# A helical minibinder against a Bifidobacterium Abi family protein

A tyrosine stands in a loop beside a long, largely nonpolar stretch of helices on the target, an Abi family protein from Bifidobacterium. A 63-residue minibinder lays its first helix along this surface and adds contacts from its second. All structures here, and all verdicts on binding, come from computation rather than measurement.

Target: MANDLSLGQTVWFFQVQSPSVRLAVAESFTGLYADTHDRPRRVTVKRLDRILNRLVFYRNLCAHDERCYCARYDGRSNENVYQAIEDLGYLLDKDDYLKLFRRFSTLVARVACAMPSRSQAVLSAMGVCERELADRAEAILRS

Starting binder: HSFKDIARDLYRRFLRYVRRIAIKILSKILVQAIQYFFDGDGDGDVNDEEFKRIKKIADDILE

Each step alters the incumbent, the best design so far. Changed residues belong to the binder, and the residues they touch belong to the target.

## 1. Y17E/A33P

In the first helix, Y17 hydrogen-bonds to S6 and packs on L7 and T10, while A33 rests on the loop tyrosine, Y69, and on V122. The predicted bottom line is unaffected binding, so the incumbent stays.

E17 keeps only L7, and P33 retains both of alanine's partners. The tyrosine's hydrogen bond appears dispensable here, although a new salt bridge from binder K28 to D65 may mask its loss.

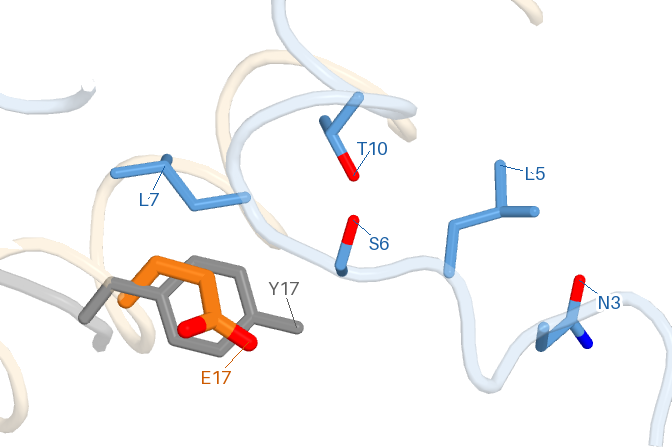
Y17E near target S6, L7 and T10, with the old side chain gray, the new one orange and target residues blue. Dashes in these pictures mark polar contacts in a single prediction; only those that persist from model to model count as bonds in the text.

## 2. Y11L/I29V/I54L/I61L

Y11 lies on S28 and F29, and I29 on C62, C68, Y69 and V81. In the second helix, I54 touches M115, and I61 touches R103, T106 and L107. The combination is probably a worse binder and is dropped.

L11 adds L32, V29 trades C62 for M126, L54 moves to V111, and L61 retains only R103. Thinner packing at position 61 could contribute, but no single change can be blamed.

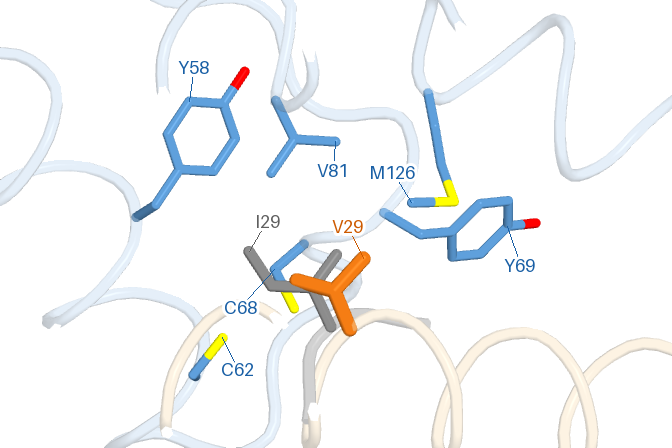
I29V among target C62, C68, Y69, V81 and M126.

## 3. V18I/I21S/I23K/F37I

V18 contacts L91 and L92, I21 grazes D4, I23 packs on L100, R103 and F104, and F37 covers Y69 and V122. When these changes enter the incumbent, predicted binding improves, and all are carried forward.

The binder shifts its pose. I18 reaches L52, S21 meets L7, and K23 lies on L92 and L100. I37 settles among V111, M115, S119 and V122, a mostly nonpolar patch that plausibly suits a branched aliphatic side chain. The gain belongs to the set as a whole.

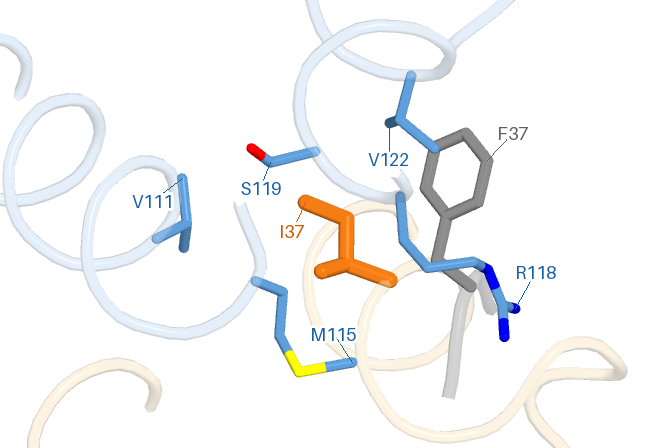
F37I near target V111, M115, S119 and V122, with the old binder laid onto the new pose.

## 4. I29V/I54L

I29 now touches Y58, C68, Y69 and V81, and I54 touches L107, R110 and V111. The I29V/I54L form is expected to grip the target more tightly and becomes the incumbent.

The shorter V29 exchanges Y58 for M126, while L54 keeps the same partners, suggesting a refinement of fit. Both changes were part of the losing set in step 2, so either their companions or the earlier pose may have hidden their value.

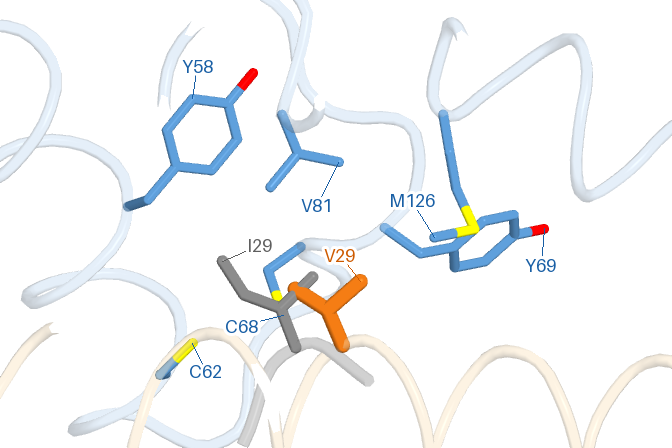
I29V beside target Y58, C68, Y69, V81 and M126.

## 5. L15Y/G40N

L15 only brushes F29, L32 and L91, and G40, in the binder's loop, is marginally in contact with R118. The computed effect on affinity is detrimental, and the pair is discarded.

Y15 packs on L32 and L92 and hydrogen-bonds to D96 and the D93 backbone. The N40 backbone bonds to R118, but binder I37 loses its own bond to that arginine, and binder F38 leaves M115. New contacts may have come at the expense of better ones.

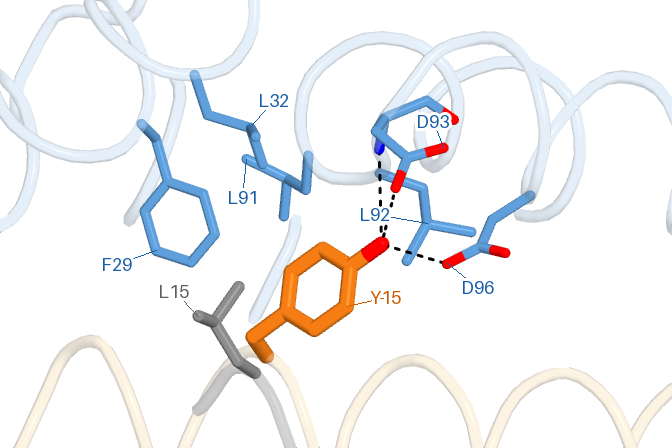
L15Y near target L32, L92, D93 and D96.

## 6. D45E/I57Q

Loop residue D45 has no stable partner, and I57 packs on L107. Binding is predicted to be unaffected, leaving the incumbent in place.

E45 also stays clear of the target. Q57 keeps L107 and hydrogen-bonds to R110, so this position seems to tolerate a polar side chain without profiting from it.

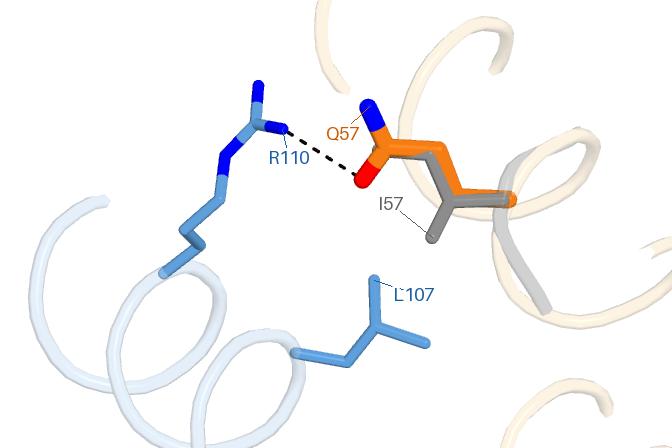
I57Q beside target L107 and R110.

## 7. Y11L/L15Y/Y17T/I37E

Y11 sits on S28 and F29, L15 skims F29, L32 and L91, and Y17 lies on S6 and L7. I37 packs on M115, R118, S119 and V122. This is probably a far worse binder, and it is set aside.

L11 keeps its partners, Y15 bonds to D93 and D96, and T17 holds only L7. E37 retains the backbone bond to R118 but packs on V122 alone. Placing a carboxylate in a largely nonpolar patch is a likely cost, though it is not isolated here.

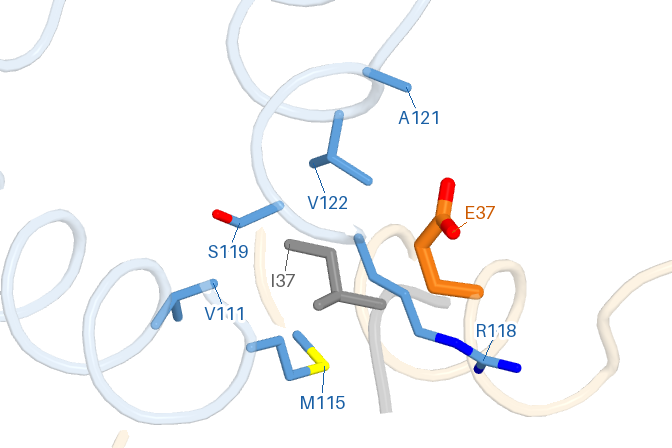
I37E among target M115, R118, S119 and V122.

## 8. L10W/I25Y/L26Y/Q32Y

L10 packs on F13, F14 and V25; I25 on L55, Y58, R59 and C62; and L26 on I85, L100 and F104. Q32 hydrogen-bonds to the backbone of E66, C68 and Y69. With these aromatic replacements, predicted binding is greatly weakened, and the incumbent stands.

No reliable pose emerges, so the new contacts are unknown. Large rings may overcrowd sites occupied by aliphatic side chains, and tyrosine cannot reproduce the bonding pattern of glutamine's amide.

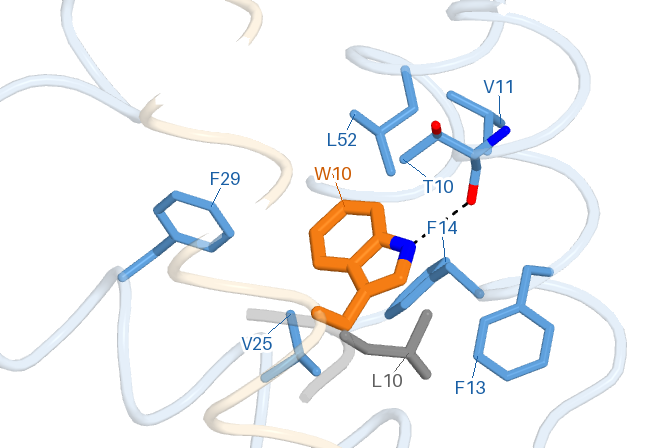
L10W at the site lined by target F13, F14 and V25.

## 9. L26V

L26 occupies the hydrophobic cluster of I85, L100 and F104. The L26V form is modelled to hold the target more tightly and takes over as incumbent.

Valine keeps all of those partners with one carbon fewer. The contacts do not explain the gain, but a smaller side chain may let the helix seat more comfortably.

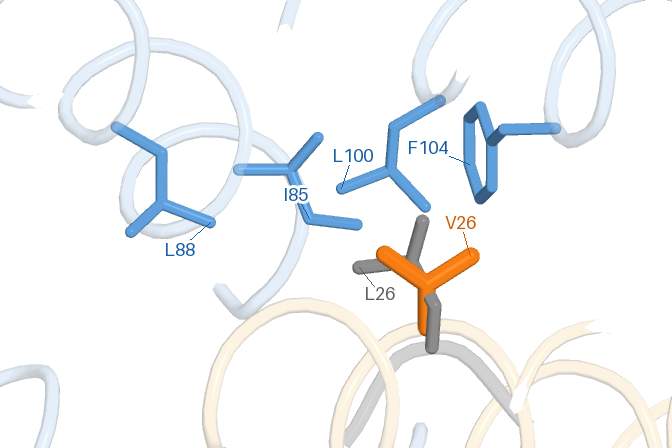
L26V against target I85, L100 and F104.

## 10. L15R/D60E

L15 makes glancing contact with F29 and L32, as D60 does with R103. No effect on affinity is expected, and neither change is kept.

R15 packs on L32, and E60 remains at the fringe of R103. Neither forms a salt bridge with the target, consistent with both positions being peripheral.

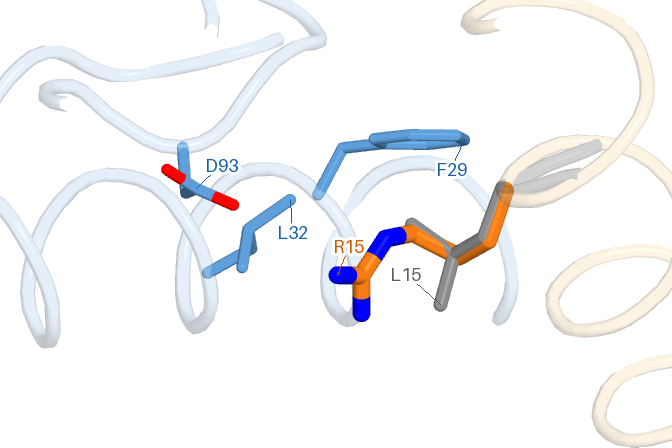
L15R near target F29, L32 and D93.

## 11. L10F/K28R/G40A/I61V

L10 rests on F13, F14 and V25, and K28 packs on C62 while pairing with D65. G40 grazes R118, and I61 touches R103. The prediction is poorer binding, so the set is dropped.

R28 and V61 preserve their contacts, and A40 has no steady partner. F10 gains T10, Q17 and V21 but leaves V25, suggesting that the ring sits differently from leucine. Binder I37 also loses its backbone bond to R118. Either disturbance could matter.

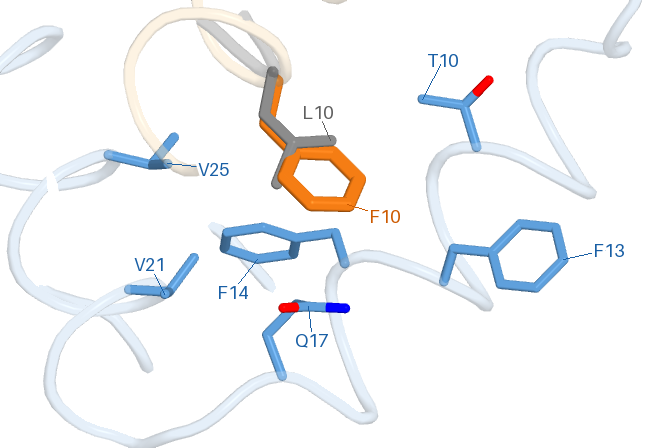
L10F among target T10, F13, F14, Q17, V21 and V25.

## 12. A58D

A58, in the second helix, lies just within reach of L107. A58D is probably a worse binder and is not retained.

D58 finds no lasting partner. Binder I34 and L54 both lose L107, and binder E50 loses its salt bridge to R110. A charge beside this nonpolar cluster may unsettle the way both helices meet the target.

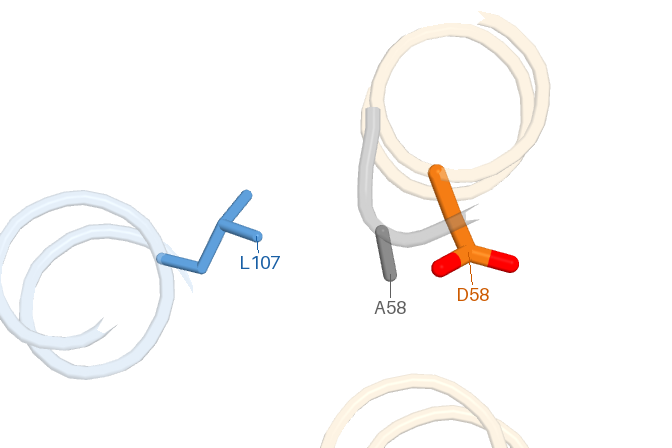
A58D near target L107.

## 13. Y11K/Y17I/L30Q/I34L

Y11 contacts S28 and F29, Y17 contacts S6 and L7, L30 packs on F104 and L107, and I34 on L107 and V111. Introducing these changes sharply weakens predicted binding, and the incumbent remains.

K11 keeps its partners and hydrogen-bonds to S28, while I17 holds only L7. Q30 loses F104, and L34 has no steady contact. Eroded hydrophobic packing around L107 is a plausible cause, although the changes cannot be separated.

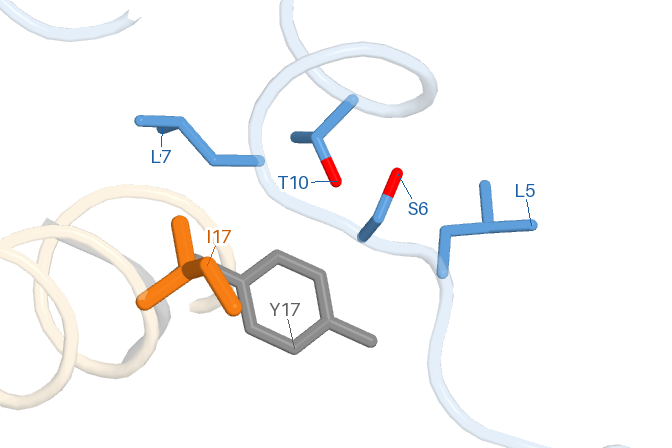
Y17I near target S6, L7 and T10.

## 14. I18V

I18 packs on F29, L52, L55 and L91. The I18V form is expected to grip just as tightly, so isoleucine stays.

V18 keeps L55 and L91 and gives up the others at no evident cost. This reversal suggests that the gain in step 3 owes little to V18I.

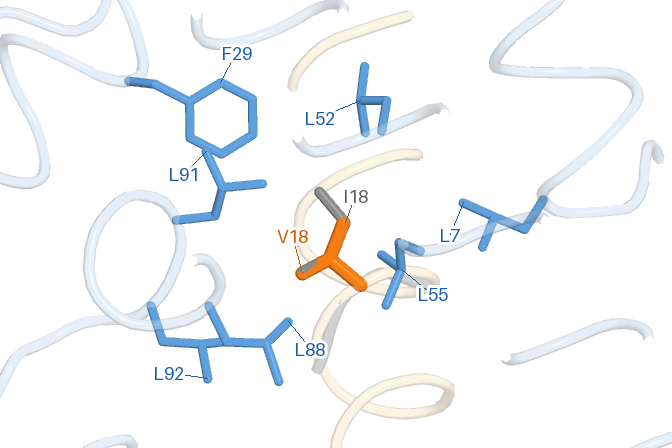
I18V among target F29, L52, L55 and L91.

## 15. F3M

F3, near the start of the first helix, covers S20 and V21. The computed effect on affinity is neutral, and the incumbent is unchanged.

M3 touches only V21. A flexible nonpolar side chain apparently serves as well as a ring at this end of the interface.

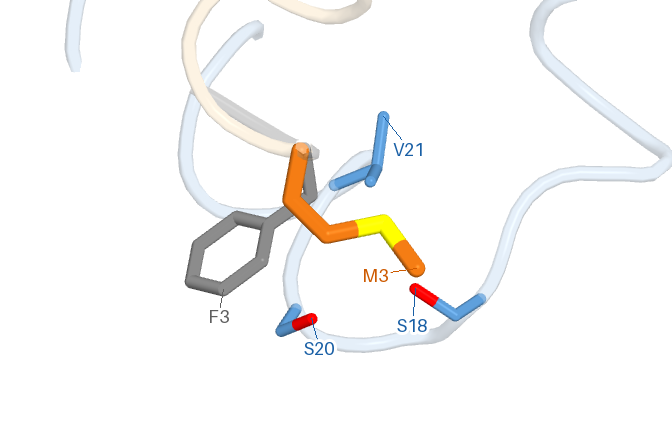
F3M beside target S20 and V21.

## 16. I25Y/I61D

I25 packs on L55, Y58 and R59, and I61 on R103. The predicted result is much poorer binding, and the pair is discarded.

D61 forms a salt bridge with R103, but Y25 retains only R59, and binder I18 loses F29 and L55. I25Y also appeared in step 8, which casts suspicion on the ring without clearing the aspartate.

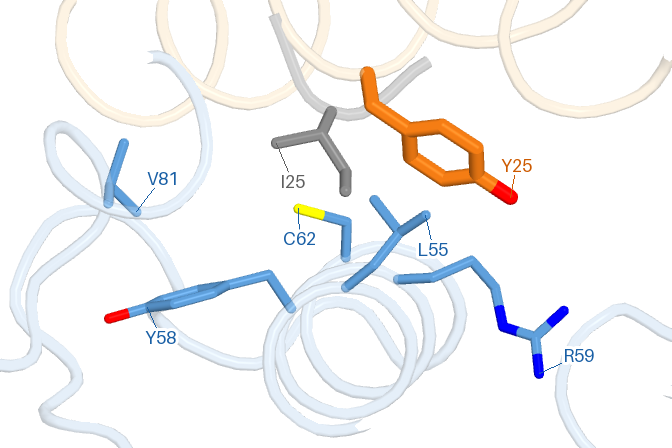
I25Y near target L55, Y58 and R59.

## 17. L10I/I37F

L10 packs on F13, F14 and V25. I37 contacts V111, M115, R118, S119 and V122, with a backbone bond to R118. This is probably a far worse binder, and it is not adopted.

I10 keeps leucine's partners and adds Q17. F37 loses V111 and the backbone bond, and binder F38 leaves M115. The ring may fit this pose poorly, though the altered branching at position 10 could share the blame.

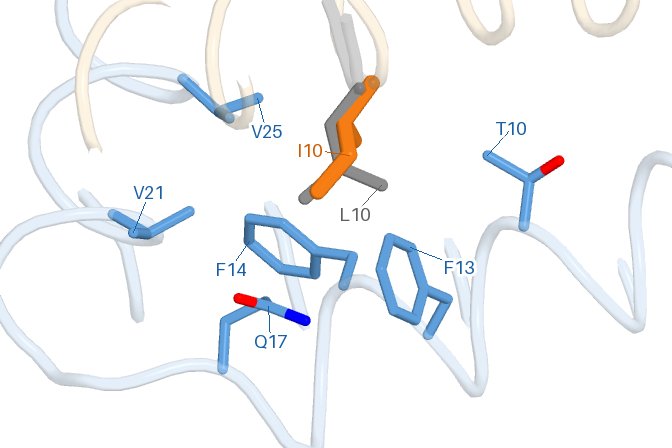
L10I among target F13, F14, Q17 and V25.

## What the target wants

The best design is the incumbent from step 9. It carries V18I/I21S/I23K/L26V/I29V/F37I/I54L and is predicted to bind far better than the start, with a confidently modelled interface.

Best design: HSFKDIARDLYRRFLRYIRRSAKKIVSKVLVQAIQYIFDGDGDGDVNDEEFKRLKKIADDILE

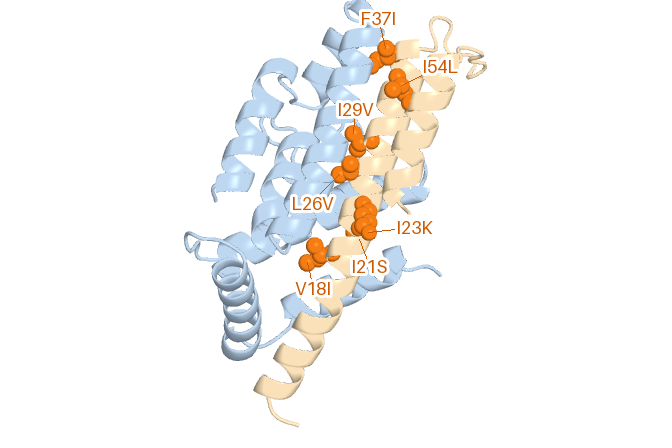
The whole final complex, with the target pale blue, the binder pale orange and side chains that differ from the start as orange spheres.

The predictions favor a continuous stripe of modest nonpolar side chains along the binder's first helix. The clearest preference is valine over leucine at position 26, against target I85, L100 and F104. Evidence from grouped changes supports binder L10, I25, V29, L30, I34 and I37, with L54 joining from the second helix. Binder F14, never varied, packs broadly around target F14, V25, F29 and L52.

Polar contacts flank the stripe. Binder Q32 bonds to the backbone of the target's Y69 loop, and binder R19, K24, K28 and E50 pair with target D96, D4, D65 and R110, respectively, though none is tested alone. Binder positions 3, 18, 45, 57 and 60 tolerate the substitutions tried.

The models disfavor aspartate at binder position 58 and, less certainly, aromatic rings at 10, 25, 26 and 37 or polar side chains at 30 and 37. Added hydrogen bonds and salt bridges do not appear to repay the loss of well-fitted hydrophobic packing.